The site on dual specificity protein phosphatase 23 poses a mixed chemical problem. Its loops expose leucine, proline and aromatic side chains among acids and bases, so a binder has to cover nonpolar patches while accommodating the charges beside them.

Target: MPPVPPHNFSWVEPDLLAGMALPRLPAHYQYLYENGIRHLVTLTEHKPPYHDTCPGITFHRIRIQDFCPPSLEQIKTFLKIVEDATAKREGVAVHCLHGYGRTGTMLACYLVKSRRITGVDAIHEIRQLRHGSIETTEQEKAVIQFHHHIK

Starting design, a helical minibinder of 94 residues: GLQADRAELRELAVAVESGNATPAEIPVIRRRLRRLKRVLEREARRYQRRARRSRSRERRSFYRRRHREYRAMVGTIDFLFSFLPEIEEWHRQQ

Structure prediction before any mutation:
Amino acid sequence: MPPVPPHNFSWVEPDLLAGMALPRLPAHYQYLYENGIRHLVTLTEHKPPYHDTCPGITFHRIRIQDFCPPSLEQIKTFLKIVEDATAKREGVAVHCLHGYGRTGTMLACYLVKSRRITGVDAIHEIRQLRHGSIETTEQEKAVIQFHHHIK
Amino acid sequence: GLQADRAELRELAVAVESGNATPAEIPVIRRRLRRLKRVLEREARRYQRRARRSRSRERRSFYRRRHREYRAMVGTIDFLFSFLPEIEEWHRQQ
């Protein structure tokens, strides 16, 4: 079966960090591996189907209830995974169910730290890169609060 | 209300996320999603109208955020609808 990109897959940092919807097929994992992804960060309540069919991808779980913001600890955990992977030149994909709410919130927090921009600017930027990102007011507040926390 | 609608969608999404929904469960999940989608679309339209009619910048902003929140839930339901046939196909291949 040929590799198939997961639904809503797109790079936020070329070859280093991508957002996407829940992977649902073995071909989705094949696509991730072939495109340099070595780390999958799952934000959903359950592990995605077929998550164990590609042993070359390290699975990281940070459960966030749908429509809820990540905690500060969850944001820090996510950013450490990305930073450690980037140091090894390994790609990371982060996903939730649809790939916009919880995923967009984490990606915006990445932008706050990596590009040293405000929470408001990061929310605007991630919505331009991934239209529909950050689905609730609580998620918006988490990005803004994260910026205030680190500066 | 918004929180109750979020809770119901969360429950349905969890049932689908693992890919382990049984053939018997899928019609029930699909029916519940269809019903919930109608409610959420109605709410999204209601907030869209309120935003258009509001003369207050603060009220317009609030109504636009609510509209976005309801539209996001509709989008999640559409994603779940696309996933259910894949689960059904998997069961047929077993």

All structures and binding outcomes here are computed, not measured. Each variant is built on the template, the best design so far, and compared with it. Changes are always in the binder, and target residues are labelled as such.

## Variant 1

R6->G and A72->Q come together. R6, in helix 1, lies against target F67 and T136 and forms a salt bridge with target E138; A72, in helix 3, meets target E135.

Log: R6->G with A72->Q vs the template -> predicted far worse. No reliable pose emerges. Lost arginine contacts or crowding by glutamine could be responsible. The starting design stays.

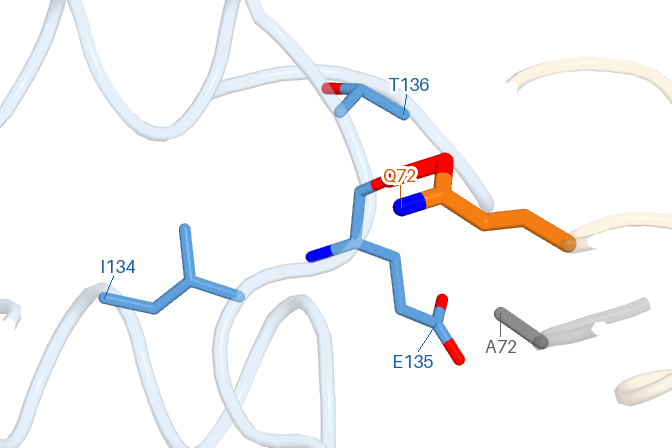
A72->Q beside target I134, E135 and T136, with the old side chain gray, the new one orange and target residues blue. In every panel, a dashed line is a polar contact in that particular model; some don't hold up in repeat predictions, and the text doesn't count them.

## Variant 2

G75->A and F79->I both fall in helix 3. G75 grazes target H98, while F79 nestles among target H7, A21, L22, R24, L97 and H98.

The predicted effect is much weaker binding. I79 keeps only target H98, and binder E17 loses its hydrogen bonds to the target backbone. A short, branched side chain probably cannot fill the ring's space, though A75 may contribute. Neither change is kept.

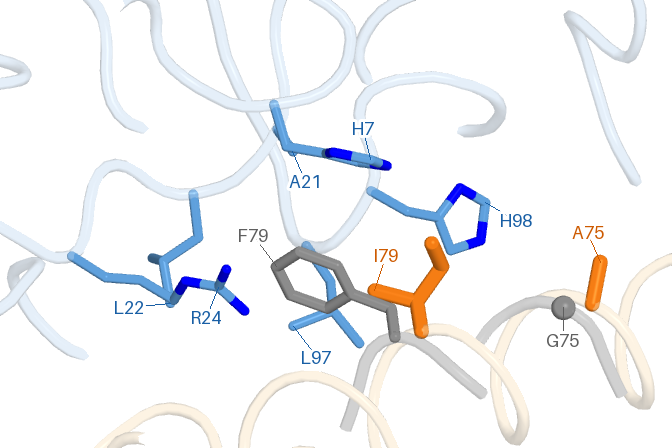
F79->I and G75->A with target H7, A21, L22, R24, L97 and H98.

## Variant 3

R6->D is paired with E69->D. R6 bridges to target E138; E69, in helix 3, rests on target T136 and hydrogen-bonds to the backbone of target T137.

In the prediction, the pair appears to impair binding severely, leaving no dependable pose. D6 would bring an acid toward target E138, and D69 may be too short for the hydrogen bond. Both are dropped.

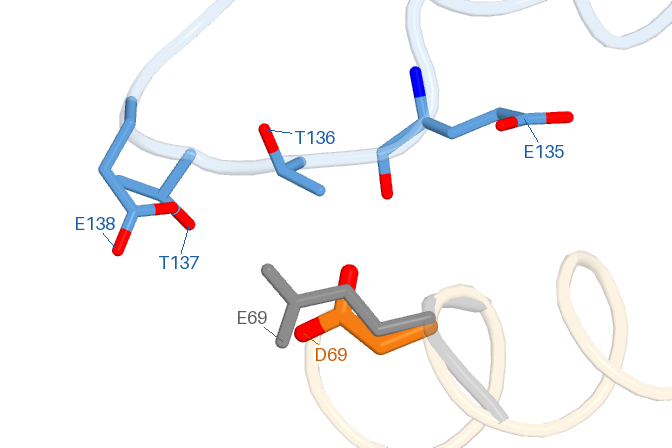
E69->D laid onto the template's pose, near target E135, T136, T137 and E138.

## Variant 4

S18->W and F79->Y enlarge a loop serine that touches target H46 and the ring seated by target L22 and R24.

Predicted binding deteriorates sharply. W18 reaches target P48 and P49, while Y79 retains target A21, L97 and H98 but loses H7, L22 and R24. The hydroxyl may fit poorly, or tryptophan may displace the binder. The template stands.

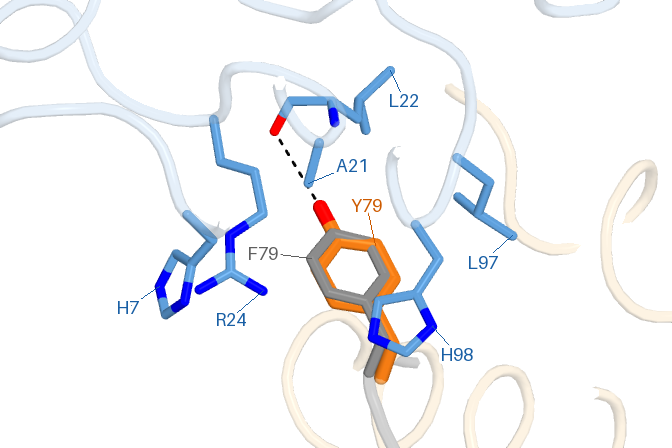
F79->Y among target H7, A21, L22, R24, L97 and H98.

## Variant 5

R6->D returns with A13->G, both in helix 1. R6 contacts target F67, T136 and E138; A13 just brushes target L97.

Log: R6->D with A13->G vs the template -> predicted far worse. No pose is trustworthy. Repulsion from target E138 is again plausible, but glycine could also loosen the helix. Neither carries forward.

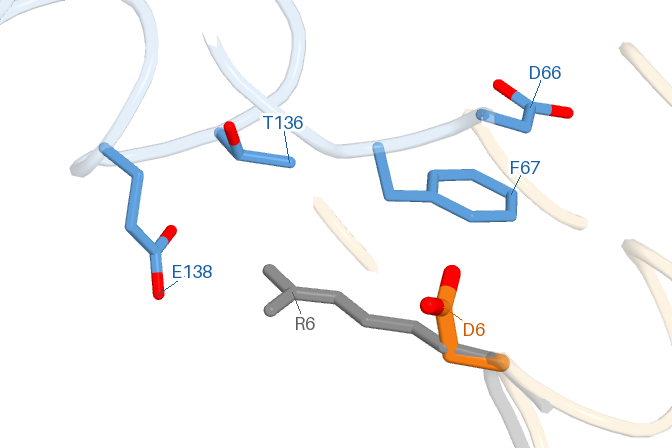
R6->D laid onto the template's pose, with target D66, F67, T136 and E138.

## Variant 6

S18->G and A72->G remove small side chains that touch target H46 and E135, respectively.

The expected effect is that binding gets far weaker, and the model finds no convincing pose. Lost contact and added backbone flexibility may both matter. The pair is discarded.

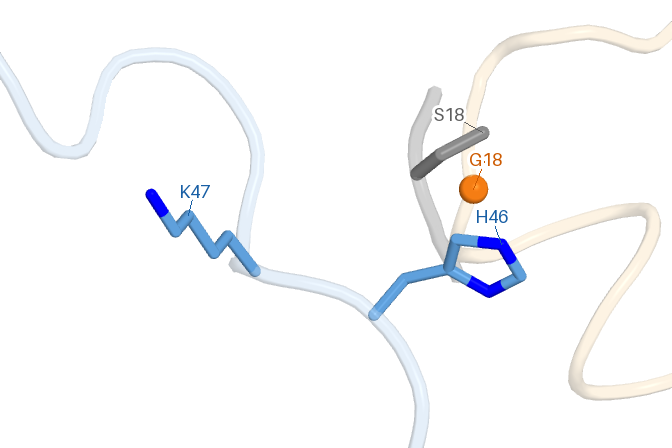
S18->G laid onto the template's pose, beside target H46 and K47.

## Variant 7

E17->F and E86->R replace two acids. E17, in helix 1, touches target T44 and hydrogen-bonds to the backbone of target E45 and H46. E86, in helix 3, forms a salt bridge with target R24.

These changes appear to impair predicted binding heavily, and the pose becomes uncertain. Phenylalanine cannot make those hydrogen bonds, and arginine would face a like charge; either could suffice. The template is unchanged.

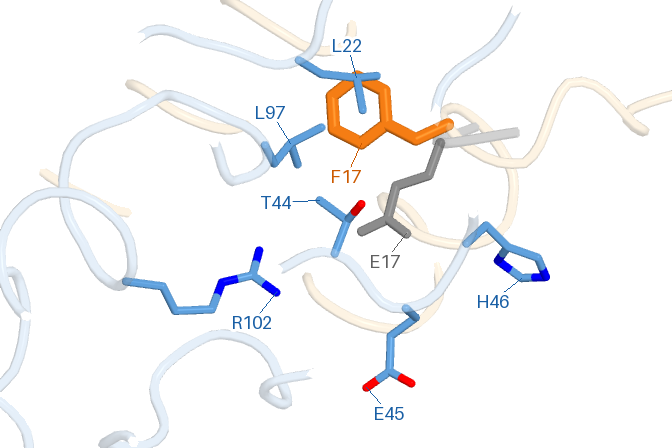
E17->F laid onto the template's pose, with target L22, T44, E45, H46, L97 and R102.

## Variant 8

L40->V accompanies S82->D. L40, in helix 2, has no consistent target contact; S82, in helix 3, hydrogen-bonds to target R24.

Predicted binding improves. D82 only skims target R24, V40 stays off the interface, and binder T76 gains a hydrogen bond to target H98. Charge attraction to the arginine may help, as may altered packing within the binder. This variant becomes the template.

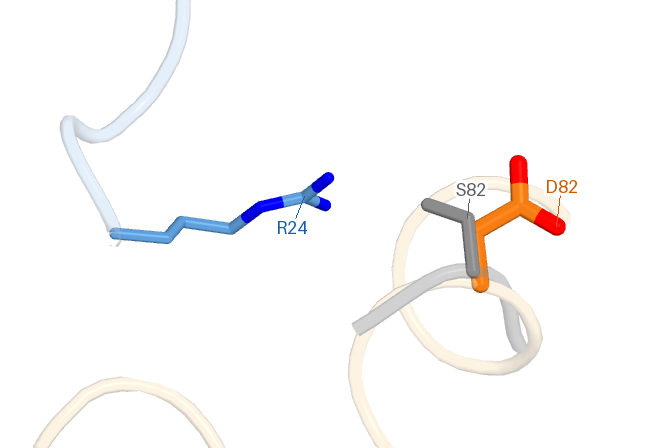
S82->D beside target R24.

## Variant 9

G75->D and D82->E alter residues in light contact with target H98 and R24, respectively.

Log: G75->D with D82->E vs the template -> predicted equivalent. D75 still grazes target H98, and E82 now brushes target H7. Binder F79 and F83 lose target L22 and P49, respectively. Position 75 apparently need not be glycine, but the template stays.

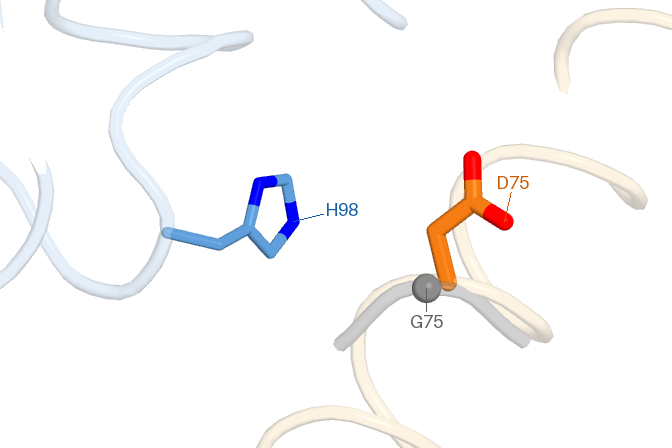
G75->D next to target H98.

## Variant 10

S18->D is combined with P85->G. S18 sits against target H46; P85, in helix 3, makes no lasting target contact.

The predicted effect is stronger binding. D18 keeps target H46, and G85 remains away from the target, although binder F79 slips off target L22. The acid may suit the nearby target H46 and K47, or removing proline may relax the helix; the contacts do not decide. Both changes join the template.

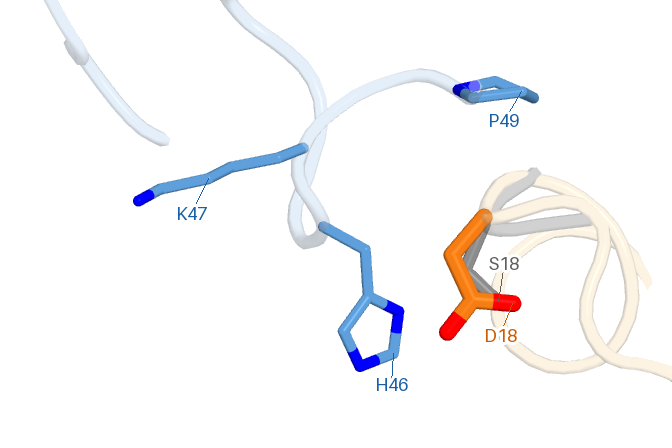
S18->D with target H46, K47 and P49.

## Variant 11

R65->D and L80->V lie in helix 3, where R65 barely reaches target T137 and L80 leans on target L97.

The pair appears to improve predicted binding. D65 touches target T137 just as lightly, and V80 draws back from target L97. These contacts do not explain the gain, though the charge reversal might ease repulsion within this arginine-rich binder. This is the new template.

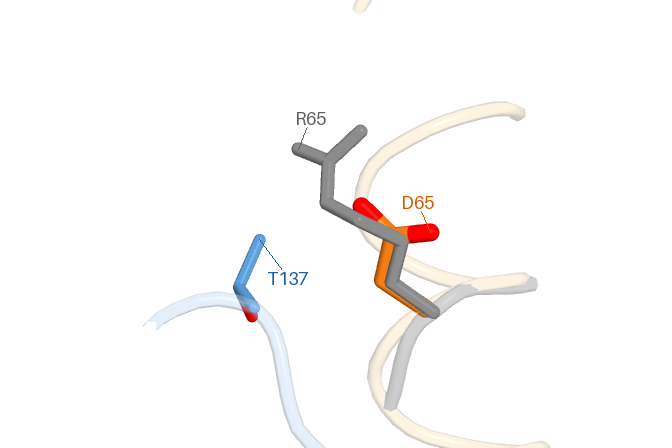
R65->D near target T137.

## Variant 12

G19->E and G75->A add side chains to a loop glycine grazing target P49 and a helix glycine grazing target H98.

Predicted binding deteriorates. E19 settles against target P49, A75 remains marginal, and binder E17 loses its packing with target H46. Since position 75 accepted aspartate, simple crowding there seems unlikely, and the loop may prefer glycine at 19. The changes are not separated, and neither is kept.

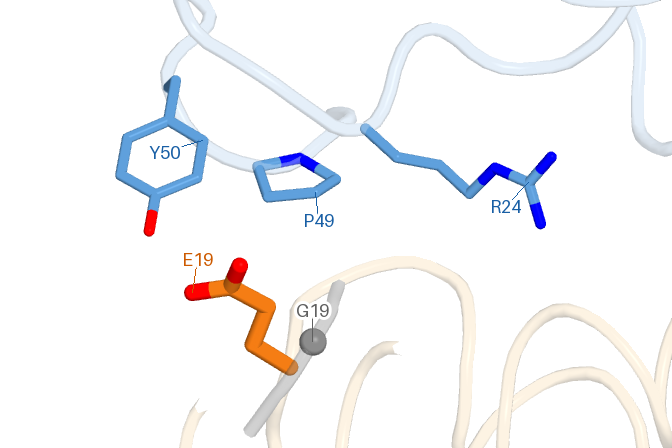
G19->E with target R24, P49 and Y50.

## Variant 13

A13->S comes with the reversion V80->L. Both old residues touch target L97 only lightly.

Log: A13->S with V80->L vs the template -> predicted equivalent. S13 brushes target D66 and L97, and L80 regains its fuller contact with target L97. Unless these effects cancel, position 80 accepts either size, hinting that R65->D drove the gain in variant 11. The template holds.

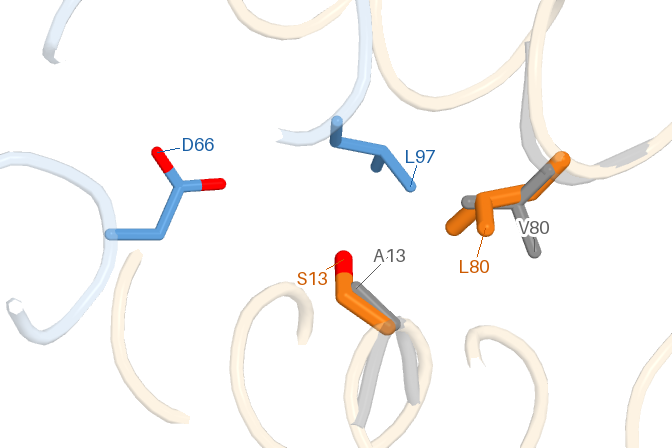
A13->S and V80->L around target D66 and L97.

## Variant 14

E69->R is paired with F83->I. E69 touches target T136 and hydrogen-bonds to target T137, despite sitting near the like-charged target E138. F83 covers target L22, R24 and P49.

The predicted effect is far weaker binding. R69 instead bonds to the backbone of target E135, and I83 keeps only target R24. The salt bridges from binder R6 to target E138 and binder R68 to target E140 disappear. Any benefit of the charge reversal seems outweighed by lost hydrogen bonds, lost ring contacts or both. Both changes are dropped.

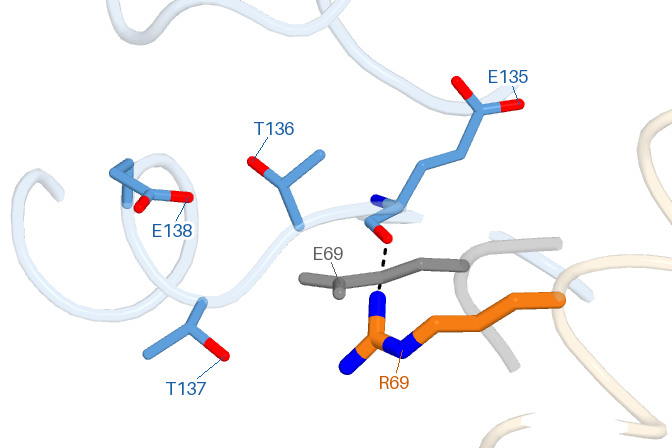
E69->R with target E135, T136, T137 and E138.

## Variant 15

R6->H and D78->N replace the arginine contacting target F67, T136 and E138 and a helix 3 acid with no stable target contact.

The pair appears to leave predicted binding about the same. H6 keeps only target F67, which binder T76 now also touches, and N78 stays off the interface. The salt bridge therefore seems dispensable here, and covering target F67 may matter more. The template is retained.

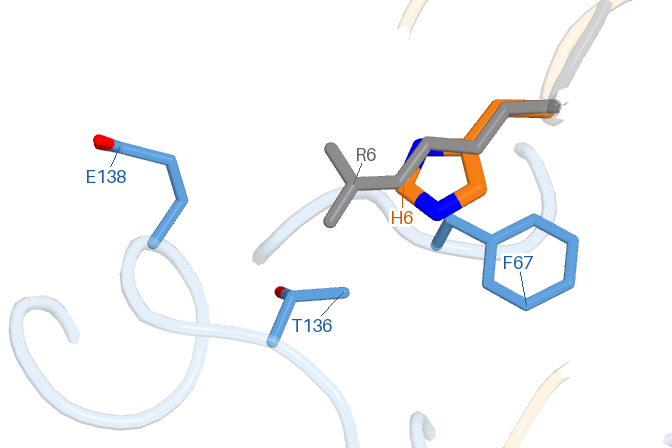
R6->H near target F67, T136 and E138.

## The final design

The best design is variant 11, carrying S18->D, L40->V, R65->D, L80->V, S82->D and P85->G. It has a confidently modelled interface and is predicted to bind far better than the start.

Final sequence: GLQADRAELRELAVAVEDGNATPAEIPVIRRRLRRLKRVVEREARRYQRRARRSRSRERRSFYRDRHREYRAMVGTIDFVFDFLGEIEEWHRQQ

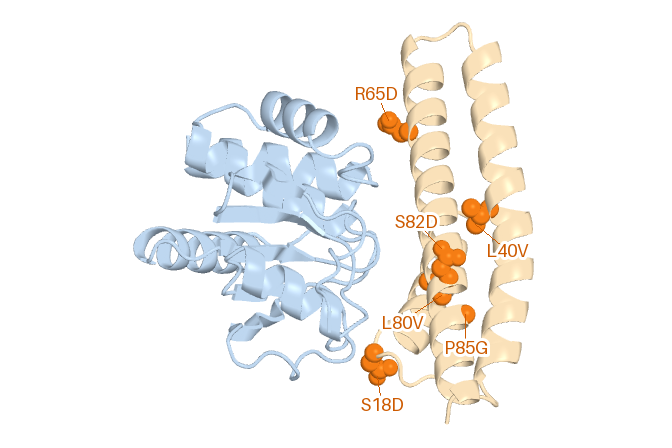
The final complex, with the target pale blue, the binder pale orange and side chains that differ from the start as orange spheres.

## What this target wants

The predictions favor keeping the core contacts and tuning their edges, though paired changes make each assignment an inference. Phenylalanines at binder 79 and 83 cover the patch around target L22 and R24, with F79 also reaching target L97 and H98. Binder L9, M73 and arginine or histidine at 6 cover target F67.

Glutamates at binder 17 and 69 supply hydrogen bonds to the backbone of target E45 and H46 and to target T137. Salt bridges join binder E86 to target R24 and binder R68 to target E140. At the edges, the favored designs carry aspartate at binder 18, 65 and 82, alanine at 72 and glycine at 19, with valine or leucine at 80.

The predictions argue against glycine or aspartate at binder 6, isoleucine or tyrosine at 79, isoleucine at 83, glycine or tryptophan at 18, and replacing the glutamates at 17, 69 and 86.